# A nanobody against a bacterial DUF4253 domain-containing protein

Let's begin with the surface that the nanobody covers. Our target is a bacterial DUF4253 domain-containing protein, possibly represented here by just one domain. The site joins helices, strands and loops, with a patch of aromatic and small nonpolar side chains flanked by charged ones. Every structure and every change in binding that follows is a computer's prediction, with no experiment behind it.

Here is the target: MTEECKFIADFLGCEYEIFENEENDTGIINKFREWSSQGREEGFYPVIIIPSDILAEALELALEDREMENSREEIEKYREEIIKEAESIDVKKFLDERFSEYSEMHEDMDIMGEFLETEPCHGFYSHIDKAAPYNEILLVKIPVKNPWEIAAWIPMGGFNDCPEPAAQAAVFRYWYEKYKAVPAVVTYDVWELKAENPPKTEEEAESLAKEQFSFCYDIVMQAARGWDRIRALASTLKNSSAWYFWWD

And here is the starting nanobody: QVQLVESGGGSVQAGGSLRLSCVASGDIFSIKILGWFRQAPGKEREGVAALTPGGGDTYYADSVKGRFTVSLDNAKNTVYLQMNSLKPEDTALYYCAALVNDFPFPFHPSGYDYWGQGTQVTVSA

Predicted starting complex, target first:
């Protein structure tokens, strides 16, 4: 194991398996599904983690920002604090304020756009790199009853418009309650969620797309022309069991 | 299958220019986006410029806007990256990539199906 992979595994302190990136991802996806079923009985959620120096540093800084040491006791205290803070966050207000800020940045364009024809999204992206195959991908059993708590276990981000971990947990709880969306894949700058009850109508998908834009600006504004509008994002969300967030 | 071959890398002093080429062959009509990515030592791969075949839309990273130009010669199935006003921070291994699926983010490497082997660009102060 690389130093960053070992650091991340030790920080989590959970049962894990290591996979390599291959063009055929059958092995890791089959294990993810197996552990998803097993976790319903045993009280855990599987998460695919792409290790990196940047992610390891983000975990370290999360503790440092709270003047905590890298010890089991203080890491557990960190998780409890984030989960508690998430309970006090008004998610609607959080999302509405960010939506207003982002909309004001683009007042002289039609940020809503039009619905487009596309197929539902059902797969994950981050575990495959066809240019430089990963030697190490972690699949980890996160022992939580409430899947939104995964954001407190893996405090990724810490840059640009990526929300703080407590806000991530709060928004993930909100989407779990509405769509049964569960965090499934994480990198230093990506979350991917698996939603069992995705939006089924254009109206529902548009509502979700506004929320997703508020949570992650870049999944609209970094998209290709024609796809860099909220209704285009909504079209990709209708009936989609896989959701993708990337902060540039 | 799509094959991509880059060329045109080299060493240049700051303020100089280089033009990279990427020849595409194989099932080229399946390509939806052609992109240029770069990776400096110790850094993550980042998108630089991209275009849709047929001379449609072009995309540029903020760090290269006004300095780099991406273009396509359909007769030669060759995408170019003209790099002007080069800076030491442009030093990297540059990759050509082709996206054949519906992934909508031109600068996300995870969506690209085919990659060249890369060509080195070195910009000295």
């Amino acid at each position: 194991m690389t130093e960053e992979c070992k650091f991340i595994a030790d920080f989590l302190g959970c049962e894990y398996e290591i996979f390599e990136n291959e063009e055929n991802d059958t092995g890791i996806i089959n294990k993810f599904r197996e552990w998803s079923s097993q976790g319903r009985e045993e009280g855990f959620y599987p998460v695919i983690i792409i290790p990196s120096d940047i992610l390891a540093e983000a975990l370290e800084l999360a503790l440092e920002d709270r003047e905590m040491e890298n010890s089991r006791e203080e890491i557990e205290k960190y998780r409890e604090e984030i989960i508690k803070e998430a309970e006090s966050i008004d998610v609607k207000k959080f999302l509405d304020e960010r939506f207003s800020e982002y909309s004001e940045m683009h007042e002289d364009m039609d940020i809503m756009g039009e619905f487009l024809e596309t197929e539902p999204c059902h797969g994950f992206y981050s575990h495959i790199d066809k240019a430089a195959p990963y030697n190490e991908i972690l699949l980890v059993k996160i022992p939580v009853k409430n899947p939104w708590e995964i954001a407190a276990w893996i405090p990724m981000g810490g840059f640009n418009d990526c929300p703080e971990p407590a806000a991530q947990a709060a928004v993930f709880r909100y989407w779990y309650e509405k769509y049964k969306a569960v965090p499934a894949v994480v990198t230093y700058d990506v979350w991917e969620l698996k939603a069992e009850n995705p939006p089924k109508t254009e109206e529902e998908a548009e509502s979700l797309a506004k929320e997703q834009f508020s949570f992650c600006y870049d999944i609209v504004m970094q998209a290709a022309r024609g796809w860099d509008r909220i209704r285009a994002l909504a079209s990709t969300l209708k009936n989609s069991s896989a959701w993708y967030f990337w902060w540039d | 299958q799509v094959q991509l071959v880059e060329s045109g890398g080299g060493s240049v002093q700051a303020g100089g220019s280089l033009r990279l080429s990427c020849v595409a062959s194989g099932d080229i009509f399946s390509i939806k986006i052609l992109g240029w990515f770069r990776q400096a030592p110790g850094k993550e791969r980042e998108g630089v410029a991209a275009l849709t075949p047929g001379g449609g839309d072009t995309y540029y990273a903020d760090s290269v806007k006004g300095r780099f130009t991406v273009s396509l010669d359909n007769a030669k199935n060759t995408v170019y990256l003209q790099m002007n006003s080069l800076k030491p921070e442009d030093t990297a291994l540059y990759y050509c990539a082709a996206l054949v699926n519906d992934f909508p983010f031109p600068f996300h490497p995870s969506g690209y199906d085919y990659w060249g082997q890369g060509t080195q660009v070195t910009v000295s102060a």

We number residues sequentially along each chain, without an antibody numbering scheme. The binder's CDR3 loop lies across target Y125, I219, A223, A224, Y244 and W246, while its CDR2 meets target R225. Binder R45 and D113 form salt bridges with target D129 and K130, respectively. Each trial mutates the running best, which is initially this starting design.

## Trial 1: Y59->K and F105->N

We start with Y59->K in CDR2 and F105->N in CDR3, and the result is a large predicted loss. Binder Y59 rests against target A224 and R225 and hydrogen-bonds to the R225 backbone, while binder F105 nestles among target I219, A223 and Y244. With both rings gone, the model cannot place the nanobody reliably. Lysine may be unwelcome beside an arginine, and asparagine may be too polar for its surroundings, but we cannot separate the effects.

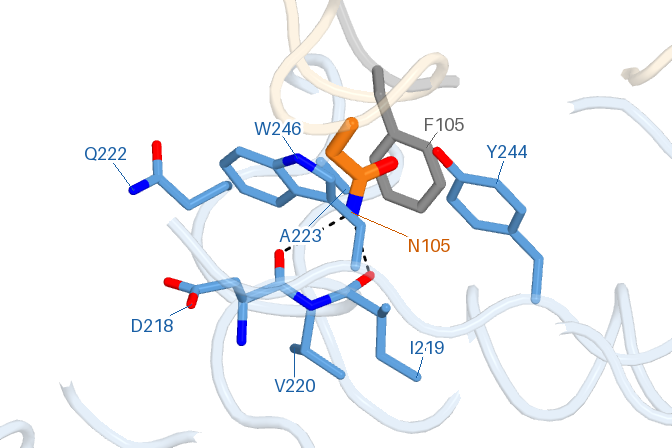
F105->N near target I219, A223, Y244 and W246, with the old side chain gray, the new one orange and target residues blue. Dashes in these pictures mark polar contacts in a single prediction; some don't hold up in repeat predictions, and the text doesn't count them.

## Trial 2: D57->W and Y112->W

With D57->W in CDR2 and Y112->W in CDR3, predicted affinity decreases sharply. Binder D57 lies against target R225 and forms a salt bridge with it, whereas binder Y112 only grazes target K130. The variant has no dependable binding position. Tryptophan cannot supply the negative charge, which is one plausible cause, though either mutation could be responsible.

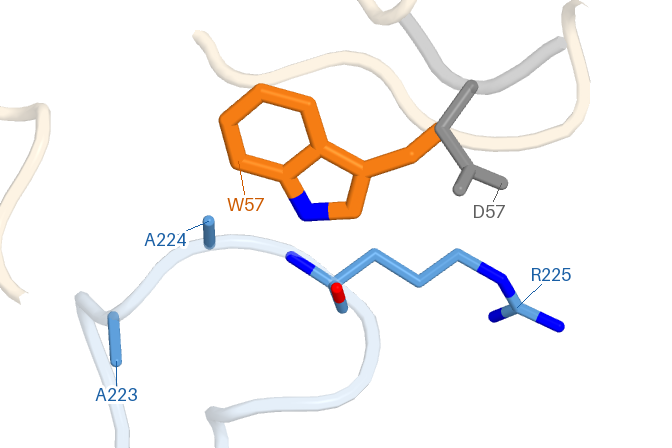
D57->W beside target A223, A224 and R225.

## Trial 3: F105->G

F105->G, on its own, makes the nanobody far less likely to bind, by the model. Glycine removes the ring that touches target I219, A223 and Y244, and no trustworthy complex emerges. We can infer that this hydrophobic spot needs filling, although glycine may also loosen the loop.

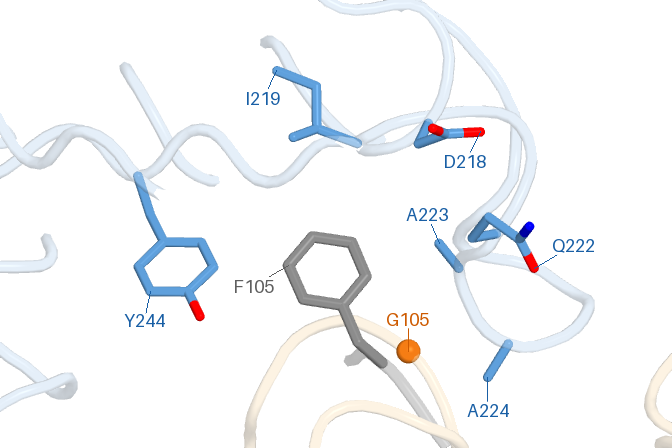
F105->G laid onto the earlier design's pose, near target I219, A223 and Y244.

## Trial 4: P106->L

Next comes P106->L in CDR3, which is inferior by the score. Leucine touches target A223 and A224, just as proline does. New contacts even appear: binder D102 hydrogen-bonds to target T118, binder P104 meets target A223, and binder H108 meets target V190. So the contacts do not explain the loss. Perhaps proline's constrained backbone helps hold the loop in shape.

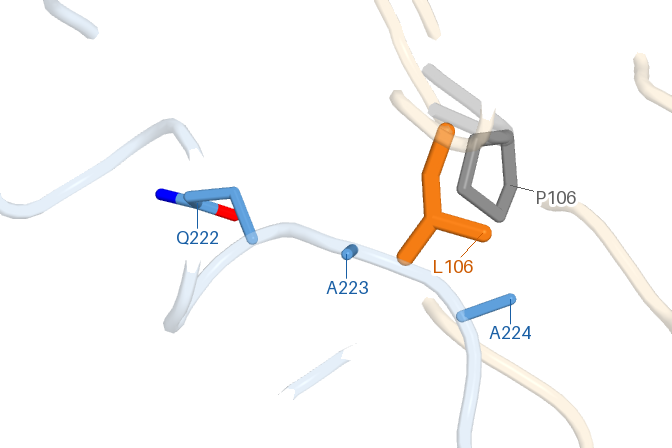
P106->L beside target Q222, A223 and A224.

## Trial 5: Y112->N

For Y112->N, the predicted loss is large. The tyrosine merely brushes target K130, yet with asparagine the model finds no convincing arrangement of the two proteins. So faint a contact cannot account for that. The tyrosine might support the nanobody's own structure, but this is conjecture.

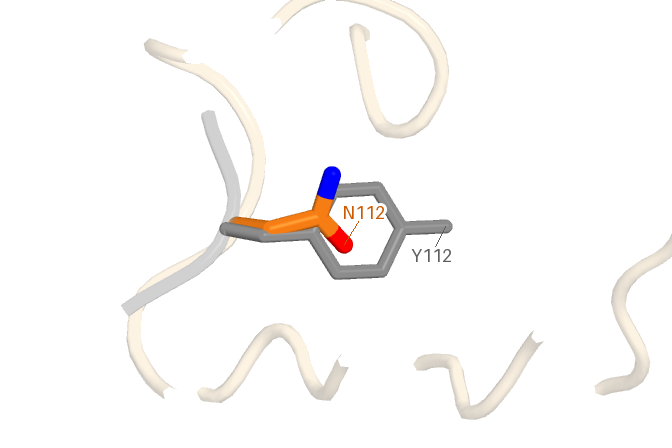
Y112->N laid onto the earlier design's pose, with no target residue close enough to be drawn.

## Trial 6: F105->N and P106->Y

Pairing F105->N with P106->Y leaves the design far inferior by the score. Together they replace the phenylalanine against target I219, A223 and Y244 and the proline against target A223 and A224, and the placement becomes uncertain. Both positions have already suffered from single mutations, so both may contribute. An aromatic ring one residue along evidently does not rescue this variant.

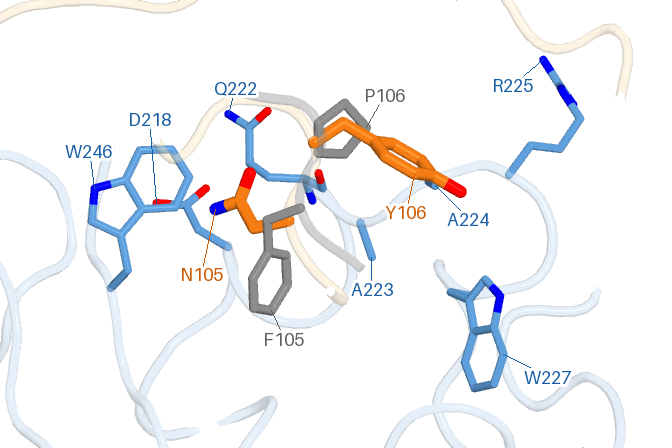
F105->N and P106->Y laid onto the earlier design's pose, near target A223, A224, R225 and W246.

## Trial 7: D57->N

Now consider D57->N, for which predicted affinity falls steeply. Asparagine is nearly the same shape as aspartate, but it is neutral and cannot form the salt bridge with target R225. The model no longer settles on a binding position. This is our cleanest evidence that the charge matters, and it fits the tryptophan variant too.

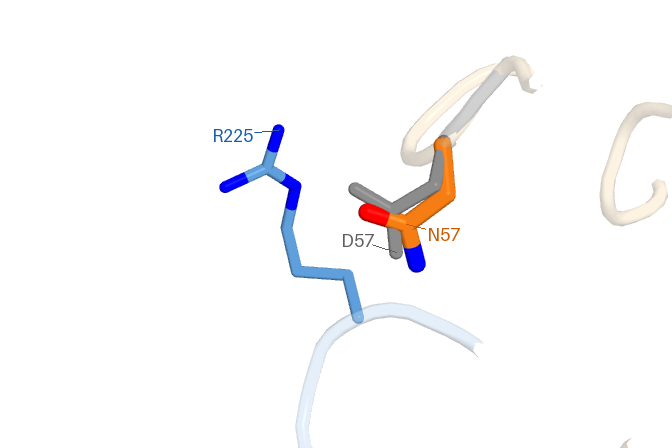
D57->N laid onto the earlier design's pose, beside target R225.

## Trial 8: F103->D

F103->D in CDR3 brings a large predicted loss. The phenylalanine sits against target Y125 and Y244, and the aspartate variant yields no reliable complex. Two tyrosine rings probably favor a broad nonpolar partner over a small charged group that is costly to take out of water. The starting design remains the running best.

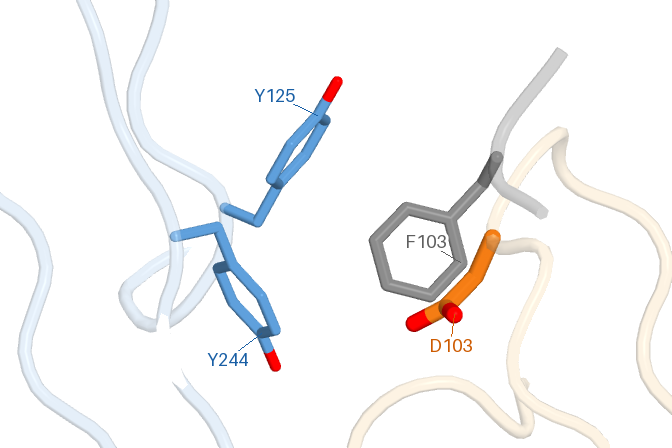
F103->D beside target Y125 and Y244.

## Trial 9: F107->L and H108->S

Together, F107->L and H108->S in CDR3 give a predicted gain. Position 107 stays marginal, trading a glancing contact with target Q222 for one with W246. Serine at 108 keeps histidine's hydrogen bond to target Y244 and its contact with W246, but no longer packs against Y244.

Binder S110 now touches and hydrogen-bonds to target Y244, and framework E44 reaches target S52. Meanwhile, binder Y59, P106 and W115 lose packing with target R225, A223 and K130, respectively. Smaller side chains may let the loop settle differently, though we cannot credit either mutation alone. Both carry forward into the new running best.

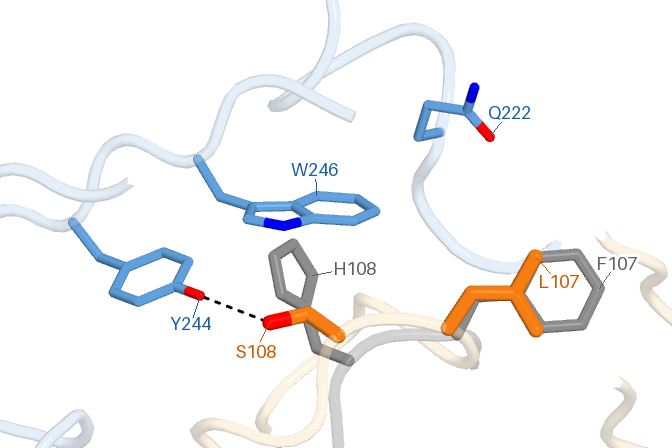
F107->L and H108->S near target Q222, Y244 and W246.

## Trial 10: P109->Y and Y112->R

After P109->Y and Y112->R, both in CDR3, predicted affinity is essentially unchanged. Proline has no steady target contact, while tyrosine hydrogen-bonds to target T187 and D189. Arginine at 112 only skims target D129, as tyrosine does in the running best, and binder F105 loses contact with target W246. Gains and losses may cancel, and neither mutation is kept. Notice that Y112 can be replaced in this context, so its earlier sensitivity remains unexplained.

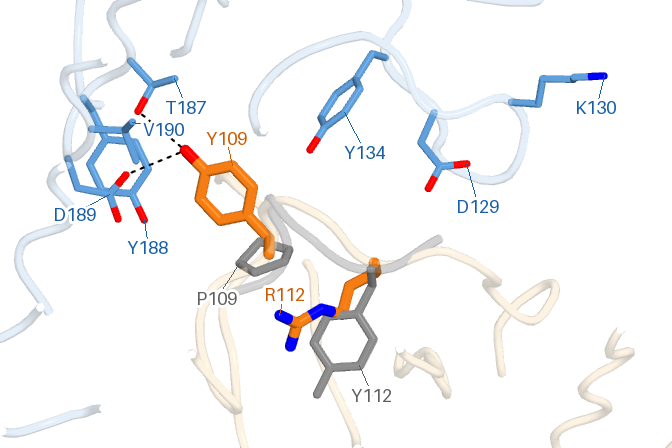
P109->Y and Y112->R near target D129, T187 and D189.

## Trial 11: D113->N

D113->N in CDR3 leaves the nanobody about as likely to bind, by the model. In the running best, the aspartate sits close to the like-charged target D129. Asparagine removes that repulsion and lightly touches target I128 and D129, while binder S110 loses contact with target Y125. Any relief may be offset by giving up a charge that can pair with target K130. We keep the aspartate.

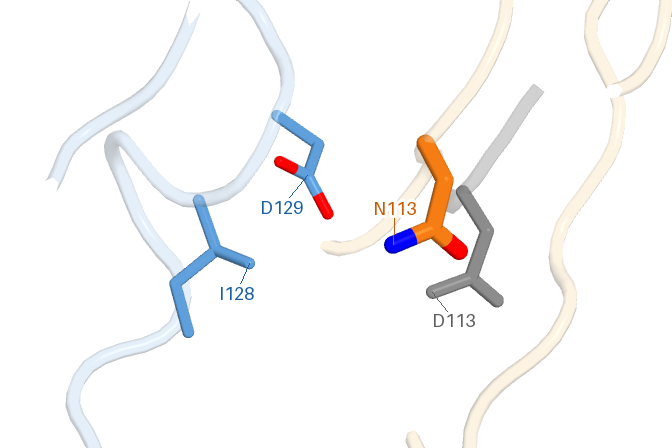
D113->N beside target I128 and D129.

## Trial 12: S110->Q

With S110->Q in CDR3, we see no appreciable predicted gain or loss. Glutamine preserves the hydrogen bond to target Y244, while the packing shifts from target Y125 and Y244 to Y125 and S126. A longer polar side chain seems to fit, but reach alone offers no advantage, and serine stays.

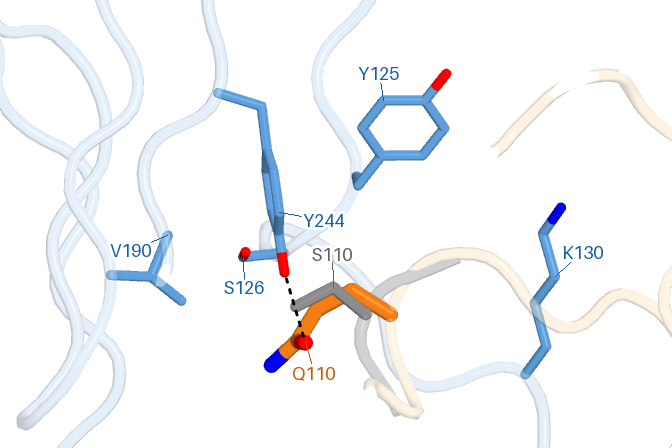
S110->Q among target Y125, S126 and Y244.

## Trial 13: S110->H

At the same position, S110->H is superior by the score. Histidine retains serine's hydrogen bond to target Y244 and rests against target Y125 and S126. Those are glutamine's partners too, so the contacts alone do not explain the difference. A flat, less flexible ring may fit better beside the tyrosines. This becomes the running best.

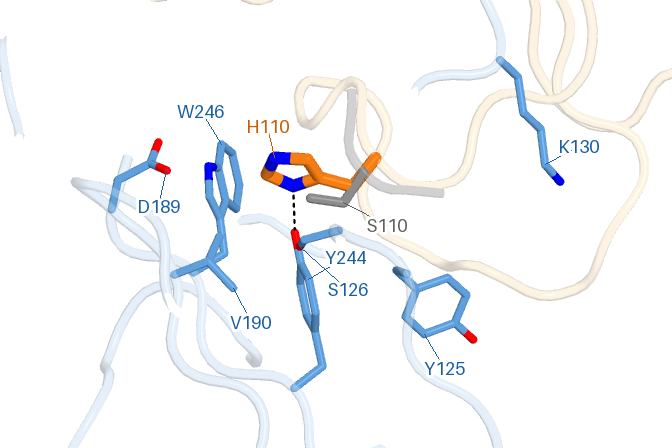
S110->H among target Y125, S126 and Y244.

## Trial 14: F105->Y

When we make F105->Y, predicted affinity increases. The ring keeps its contacts with target I219, A223, Y244 and W246 and adds Q222, while the new hydroxyl hydrogen-bonds to the backbone of I219. Compare the glycine and asparagine variants, which discard the ring: tyrosine appears to succeed by preserving the packing and adding a polar anchor. It joins the running best.

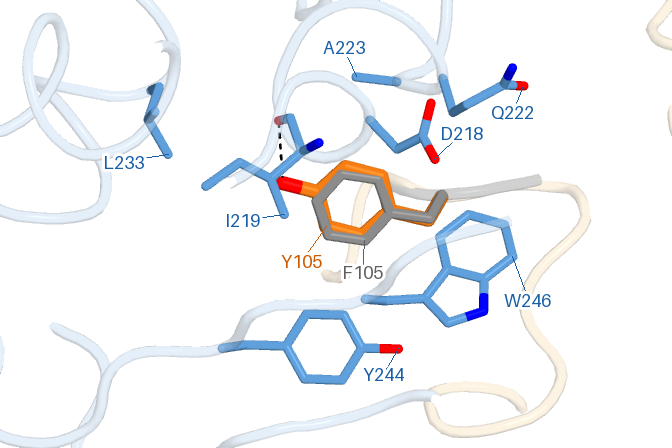
F105->Y among target I219, Q222, A223, Y244 and W246.

## Trial 15: P106->F and D113->Q

Combining P106->F with D113->Q makes binding much less likely, by the model. Phenylalanine keeps proline's contact with target A224 but loses A223. Glutamine reduces the salt bridge that binder D113 makes here with target K130 to a light touch, and binder D57 stops packing against target R225. The earlier single mutations make the loss of proline the stronger suspect, but this trial does not isolate it. Neither mutation is kept.

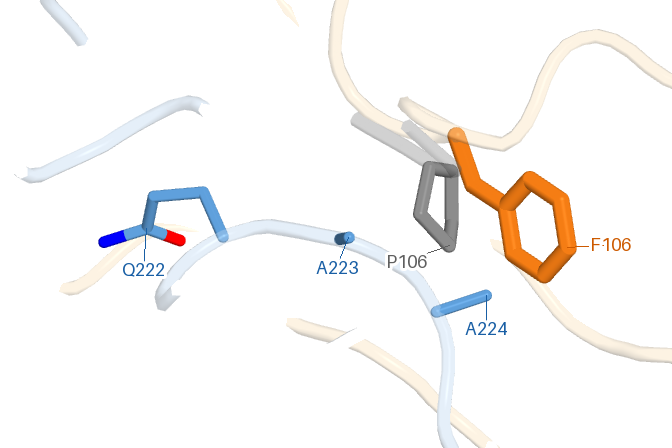
P106->F beside target Q222, A223 and A224.

## The resulting design

The overall best comes from trial 14 and carries F105->Y, F107->L, H108->S and S110->H. It shows a large predicted gain over the start, with a confidently modelled interface.

Here is its sequence: QVQLVESGGGSVQAGGSLRLSCVASGDIFSIKILGWFRQAPGKEREGVAALTPGGGDTYYADSVKGRFTVSLDNAKNTVYLQMNSLKPEDTALYYCAALVNDFPYPLSPHGYDYWGQGTQVTVSA

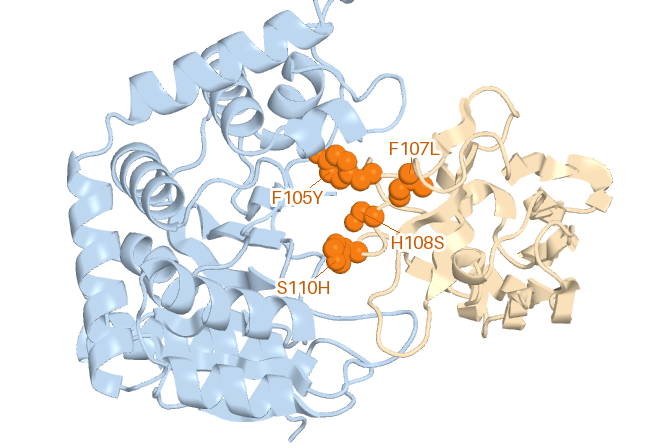
The whole final complex, with the target pale blue, the binder pale orange and side chains that differ from the start as orange spheres.

## What this target wants

The predictions favor an aromatic core in the binder's CDR3: F103 against target Y125 and Y244, and tyrosine at 105, whose hydroxyl reaches the backbone of target I219. They favor proline at 106 against target A223 and A224, leucine and serine together at 107 and 108, and histidine at 110. Both S108 and H110 hydrogen-bond to target Y244.

In CDR2, they favor a negative charge at 57 facing target R225. Binder Y59 and P104 hold the target backbone at R225 and A224, and R45 pairs with target D129, though none is tested alone. Binder D113 pairs with target K130 but tolerates asparagine.

The predictions argue against stripping the rings from 103 or 105, neutralizing 57, replacing the proline at 106, or putting asparagine at 112. They also suggest that an added contact is no guarantee of a better design.